Designing a minibinder against an HPr family phosphocarrier protein

The target, from a Rhodobiaceae bacterium: MKIMNEKILTELEIINEKGLHARASKKLVECANLFESDIKIGMIYNNEDQDVSCREIMDLMMLGANYGKKVRLSIVGPDARRAFKAIKELFNNQFYE

The starting binder, 84 residues long: ESELEKQFRRVLKKFDPPVQEALEEFYRVFSESGLDRPLRRFIKAAAELAEIIDDPEQFRKAVRKFVKRQGVDYEEFEKALEKR

The predicted pose of the binder on its target:
């Protein structure tokens, strides 16, 4: 069986009032941990080399991803489409807070 | 005593003693480096994280990883963690 890696590079907007605070970041980490793909996020205005893993809660909280900010989302792996769908739903539903 | 230091001391009391020692060392290193804005954000994040992480060891691991990523002289922080 051949492994197919998918690549997704896109932008998401922070629409929840508290942004990537502790609870939102924890939910993002839990979501990311459901998938095998490499999932990275960073502020649009930073270089990609400053993007952080969506599996590292402290790094997520320290991004400064506040309400109204845009983030870059990068997903590479065999389940990237499913990971993107889940993460987009999480952002769109304001991390179910 | 600065306002940032007062905020740090209030946050610090929410943690177990080994974490307090590690955070005190981290605070010292960042403060001496003139990194007040990142330090303030870190203190807030650490306080918020402590409210949702039940396992102190998991919390310490997350803090240790973050401090390492910052590229600050990490050795003082590691010594404080190793005492525990």
């Amino acid at each position: 069986m051949k492994i197919m890696n998918e690549k997704i590079l896109t932008e998401l907007e922070i629409i929840n009032e508290k942004g990537l605070h502790a609870r939102a970041s924890k939910k993002l980490v839990e979501c990311a941990n459901l998938f095998e793909s490499d999932i990275k996020i960073g502020m649009i205005y930073n270089n990609e080399d400053q993007d952080v893993s969506c599996r590292e809660i402290m790094d997520l909280m320290m991004l400064g991803a506040n309400y109204g900010k845009k983030v870059r989302l990068s997903i590479v792996g065999p389940d990237a489409r499913r990971a993107f769908k889940a993460i987009k739903e999480l952002f769109n539903n304001q991390f179910y807070e | 005593e600065s306002e940032l230091e007062k905020q740090f001391r209030r946050v610090l009391k929410k943690f177990d003693p080994p974490v307090q020692e590690a955070l005190e060392e981290f605070y010292r290193v960042f403060s001496e480096s003139g990194l007040d804005r990142p330090l303030r954000r870190f203190i807030k994040a650490a306080a918020e994280l402590a409210e949702i992480i039940d396992d102190p060891e998991q919390f310490r691991k997350a803090v240790r990883k973050f401090v390492k990523r910052q590229g600050v002289d990490y050795e003082e922080f590691e010594k404080a963690l190793e005492k525990r």

The site is mostly helical. The target's Ile57, Met58, Met61 and Met62 form a hydrophobic patch, flanked by acidic Glu56 and Asp59 and by a stretch bearing Ala22, Arg23 and Lys26. The binder covers it with helices 3 and 4. All structures and outcomes here are unverified computational predictions, not measurements.

Each round makes substitutions in the parent sequence, the best binder so far, and is judged against it.

1. Changing alanine 46 to isoleucine, glutamate 48 to glycine, phenylalanine 66 to tyrosine and arginine 69 to alanine gives a poorer predicted binder. No reliable bound arrangement emerges. Removing Arg69's salt bridge to the target's Asp59 may contribute, as may adding a hydroxyl to the ring that lay against its Met58 and Met62.

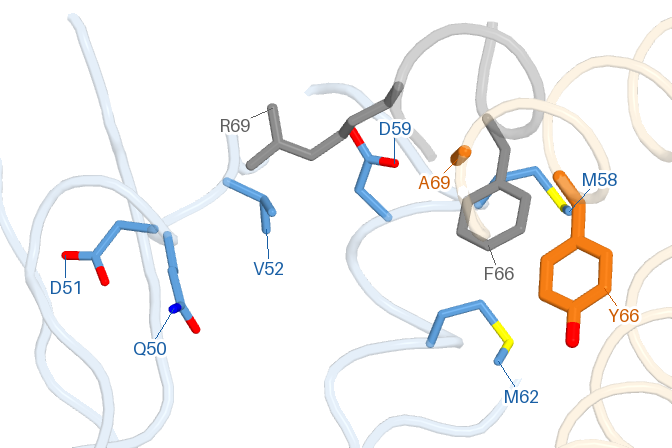
Phenylalanine 66 to tyrosine and arginine 69 to alanine near target Met58, Asp59 and Met62, with old side chains gray, new ones orange and target residues blue. In every panel, a dashed line is a polar contact in that particular model; the discussion ignores those that don't recur across predictions.

2. With isoleucine 52 to aspartate, phenylalanine 66 to leucine and arginine 69 to lysine, the modelled interaction gets weaker. The binder's placement becomes uncertain. Ile52 lay against the target's Ala22, Arg23 and Lys26; aspartate suits the charge there but may be too short, and leucine offers the methionines less surface than Phe66.

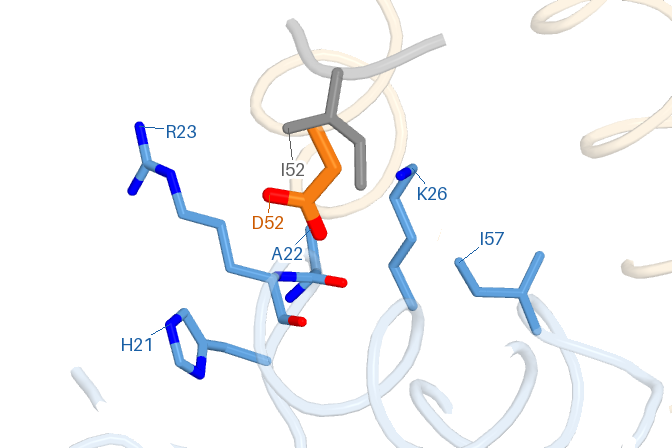
Isoleucine 52 to aspartate, laid onto the parent's pose, beside target Ala22, Arg23 and Lys26.

3. Leucine 49 to glutamine, alone, is computed to be unfavorable. Leu49 nestled among the target's Ile57, Met58 and Met61, and the variant has no dependable pose. This hydrophobic spot probably offers a polar amide no hydrogen-bond partners.

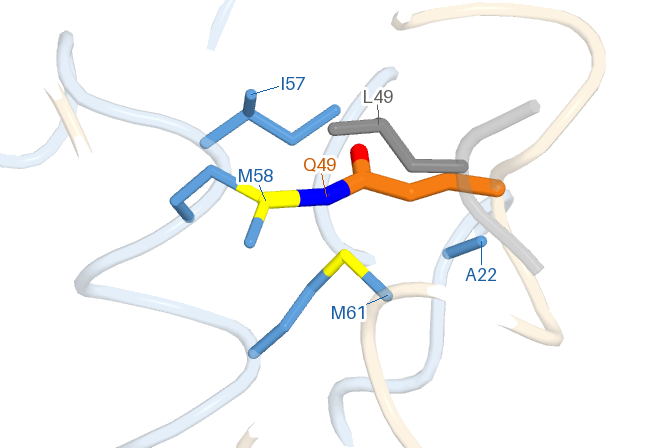
Leucine 49 to glutamine among target Ile57, Met58 and Met61.

4. Alanine 62 to serine, in helix 4, is predicted to bind more tightly and enters the parent sequence. Both side chains only graze the target's Ile57 and Met58, so the benefit may be indirect: the binder's Arg41 gains a hydrogen bond to the backbone of target Met62.

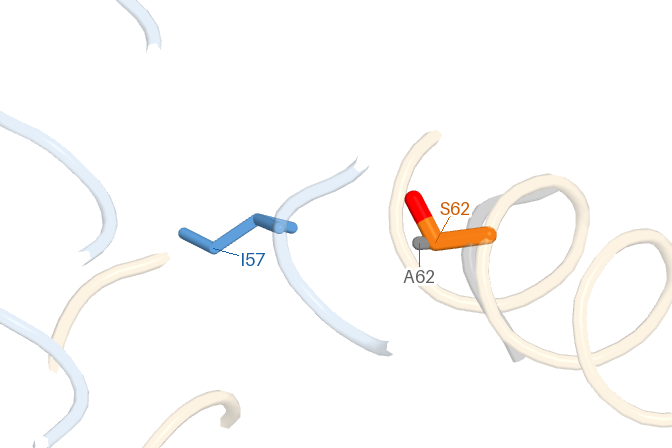
Alanine 62 to serine near target Ile57.

5. Alanine 45 to lysine, serine 62 to aspartate and arginine 69 to alanine make a much poorer predicted binder. The model cannot settle on a complex. Ala45 sat against the target's Met58 and Met61, so two charges probably arrive at the hydrophobic patch, while Arg69's salt bridges to target Glu56 and Asp59 are removed.

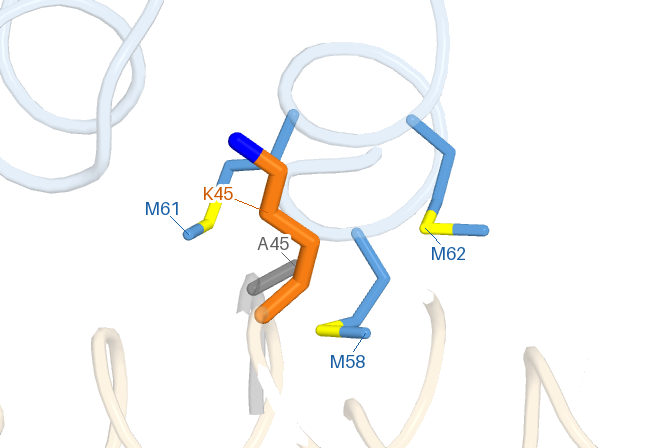
Alanine 45 to lysine beside target Met58, Met61 and Met62.

6. Aspartate 36 to tyrosine, phenylalanine 42 to leucine, glutamate 48 to serine and leucine 49 to alanine are together computed to be unfavorable. Leu42 keeps the target's Met62 but loses Met58, Ser48 drops a hydrogen bond to its Ala22 backbone, and Ala49 only skims the patch. Tyr36 stays clear. The binder shifts, perhaps because smaller side chains underfill the interface.

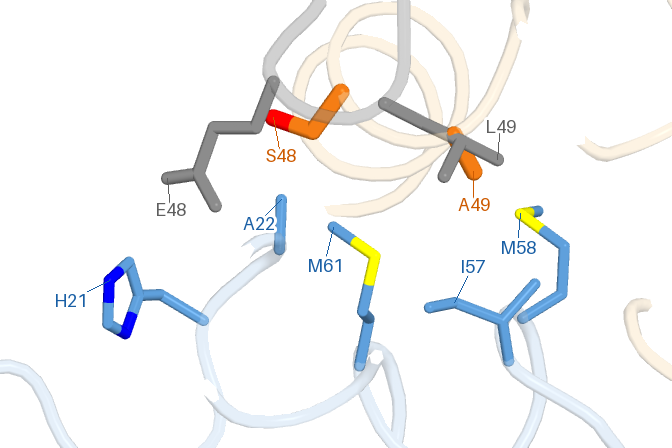
Leucine 49 to alanine and glutamate 48 to serine near target Ala22, Ile57, Met58 and Met61.

7. After isoleucine 52 to glutamate and isoleucine 53 to leucine, the modelled interaction gets stronger, and both are kept. Glu52 preserves isoleucine's contacts and adds salt bridges to the target's Arg23 and Lys26, plausibly helped by its longer reach than aspartate. Leu53 newly touches that lysine, so the credit cannot be divided.

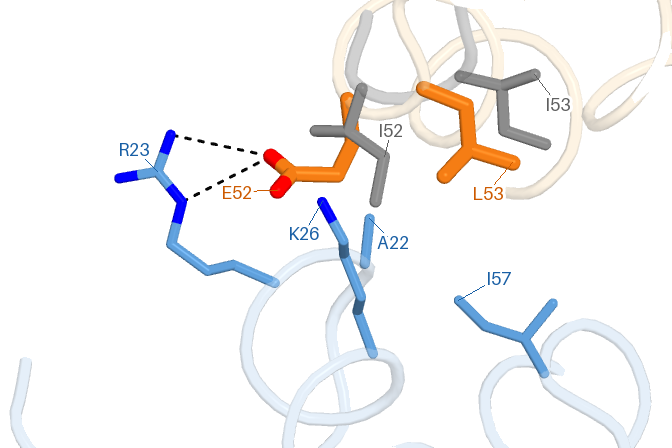
Isoleucine 52 to glutamate and isoleucine 53 to leucine beside target Arg23 and Lys26.

8. Serine 33 to lysine, lysine 65 to arginine and valine 67 to glycine yield a better predicted binder, the new parent sequence. Arg65 retains the salt bridge to target Glu56 and lies more closely against it, which may help. Positions 33 and 67 make no lasting contact, and the binder's Leu49 and Leu53 lose target Met58 and Lys26, respectively.

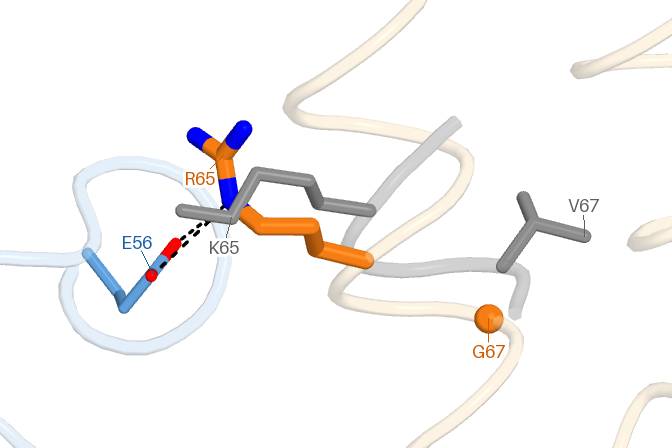
Lysine 65 to arginine and valine 67 to glycine, with target Glu56.

9. Arginine 41 to glutamate, alanine 45 to isoleucine, glutamate 48 to isoleucine and leucine 49 to lysine give what is expected to be a much weaker binder. No trustworthy pose remains. Lys49 would put a charge against the target's Ile57 and Met61, Ile45 may crowd Met61, and the side chains that hydrogen-bonded to its Met62 and Ala22 backbones are gone.

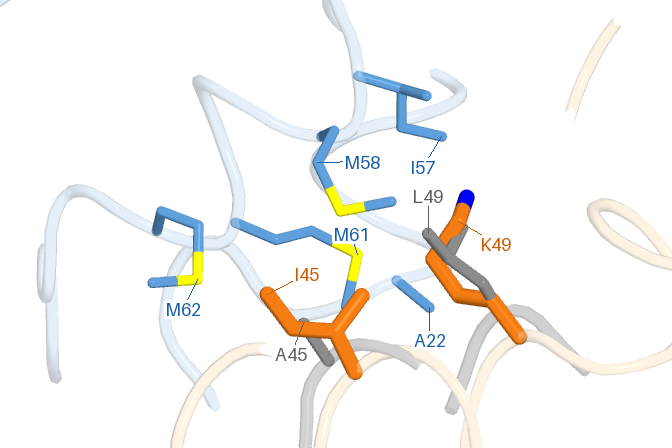
Leucine 49 to lysine and alanine 45 to isoleucine near target Ile57, Met58 and Met61.

10. With leucine 49 to tryptophan, serine 62 to phenylalanine and phenylalanine 66 to arginine, the design is predicted to bind far more weakly. Its docking is unresolved. Two large rings may overfill the space by the target's Ile57, while a charge replaces the ring that covered its Met58 and Met62.

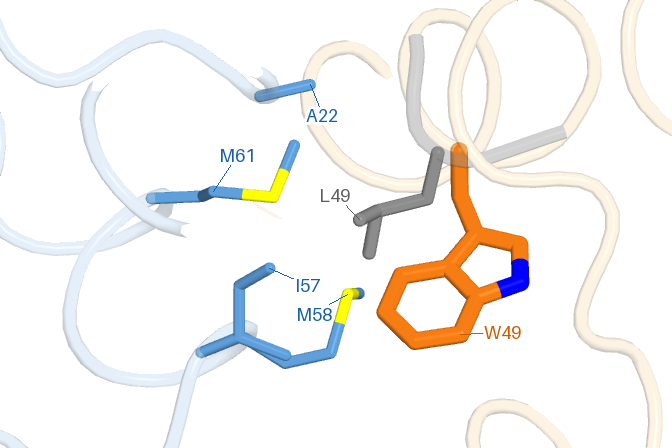
Leucine 49 to tryptophan among target Ala22, Ile57, Met58 and Met61.

11. Arginine 41 to glutamate, phenylalanine 42 to valine, leucine 49 to valine and arginine 69 to lysine are computed to be favorable, and all carry forward. Val49 fits against the target's Ile57, Met58 and Met61, and Lys69 bridges to Asp59, though not Glu56. Glu41 and Val42 only brush target Met62, whose backbone now bonds to the binder's Arg37. Binder Phe26 and Ala46 gain target Met58, while Glu48 loosens its hold. Glu41 and Lys69 each appeared in unfavorable sets earlier, so context probably matters.

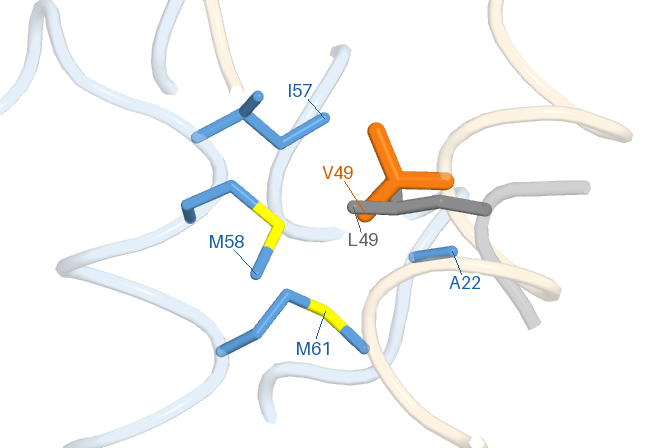
Leucine 49 to valine among target Ala22, Ile57, Met58 and Met61.

12. Arginine 37 to asparagine, valine 49 to leucine, phenylalanine 66 to histidine and lysine 69 to arginine leave a far poorer predicted binder. The complex is poorly defined. Asparagine may not reach the target's Met62 backbone, and histidine is more polar than the ring it replaces. Leucine served earlier parents at 49, so it is hard to blame alone.

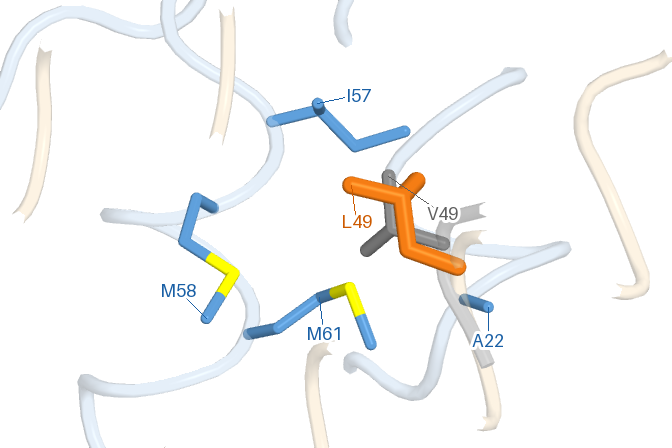
Valine 49 to leucine among target Ala22, Ile57, Met58 and Met61.

13. On restoring two starting residues, glutamate 41 to arginine and lysine 69 to arginine, the modelled interaction gets much weaker. The binder shifts, and both arginines bond to the target's Met62 backbone in place of Arg37. The salt bridge to target Asp59 disappears, as does binder Phe26's contact with Met58, losses that apparently outweigh the new bonds.

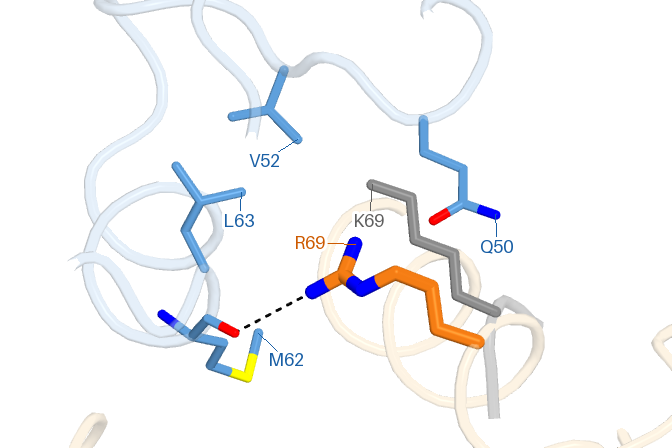
Lysine 69 to arginine near target Gln50, Met62 and Leu63, with the old binder laid onto the new pose.

14. Valine 19 to leucine, serine 31 to methionine and valine 49 to alanine are computed to be strongly unfavorable. The first two, in helix 2, make no lasting target contact. Ala49 only grazes the patch, and the binder's Phe26, Ala46 and Val63 all lose target Met58, suggesting that alanine is too small here.

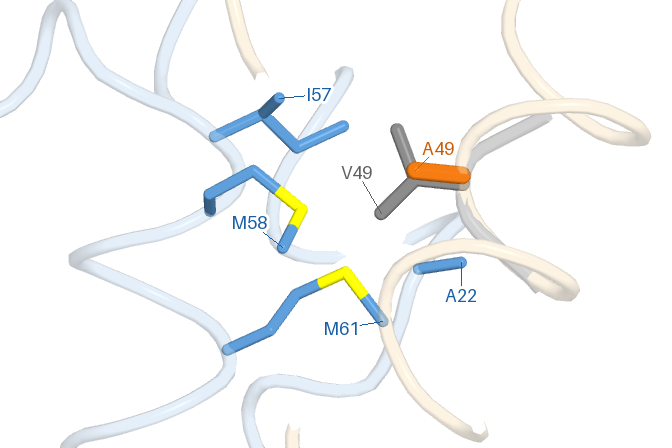
Valine 49 to alanine among target Ala22, Ile57, Met58 and Met61.

15. The variant with arginine 37 to glutamate, glutamate 48 to serine and lysine 69 to arginine is expected to be a far weaker binder. Glu37, whose carboxylate cannot donate a hydrogen bond, leaves the target's Met62. Arg69 again trades target Asp59 for the Met62 backbone in a shifted pose. Position 48 stays marginal.

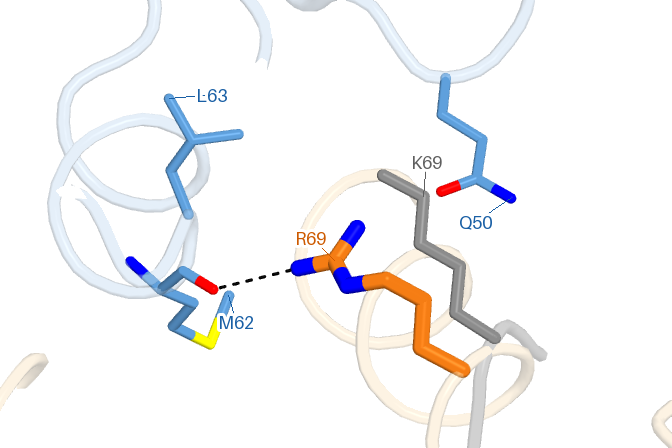
Lysine 69 to arginine near target Gln50, Met62 and Leu63, with the old binder laid onto the new pose.

16. With glutamate 41 to arginine and glutamate 48 to serine, the design is predicted to bind much more weakly. Arg41 takes the target's Met62 backbone from Arg37, the binder shifts, and its Phe26 and Val49 lose target Met58. Ser48 makes only faint contacts. The resemblance to round 13 implicates Arg41, though it is never restored alone.

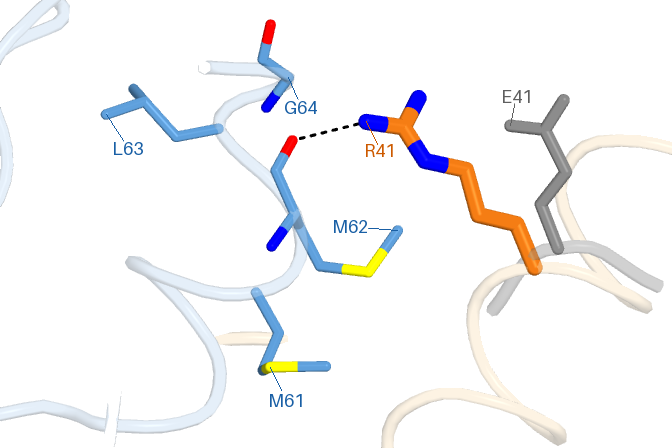
Glutamate 41 to arginine beside target Met61, Met62, Leu63 and Gly64.

The best design is that of round 11, which also carries the substitutions of rounds 4, 7 and 8. It is a far better predicted binder than the start, with a confidently modelled interface.

Its sequence: ESELEKQFRRVLKKFDPPVQEALEEFYRVFSEKGLDRPLREVIKAAAEVAEELDDPEQFRKSVRRFGKKQGVDYEEFEKALEKR

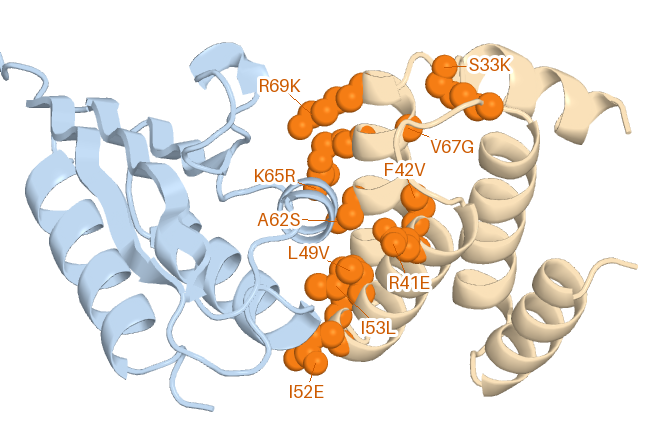
The final complex, target pale blue and binder pale orange, with side chains that differ from the start as orange spheres.

For this target, the predictions favor close hydrophobic cover of Ile57, Met58, Met61 and Met62. The binder supplies a medium-sized nonpolar side chain at 49, ultimately valine, small Ala45 and Ala46, and further cover from Phe26, Val63 and Phe66. Around the edge they favor complementary charges: binder Glu52 for target Arg23, Arg65 for Glu56 and Lys69 for Asp59, with Arg37 donating a hydrogen bond to the target's Met62 backbone.

They disfavor polar, charged, tiny or very bulky residues at binder position 49, replacing Phe66, and, in the final setting, arginine at 41 or 69. Apart from glutamine at 49, these warnings come from combined substitutions and remain inferences.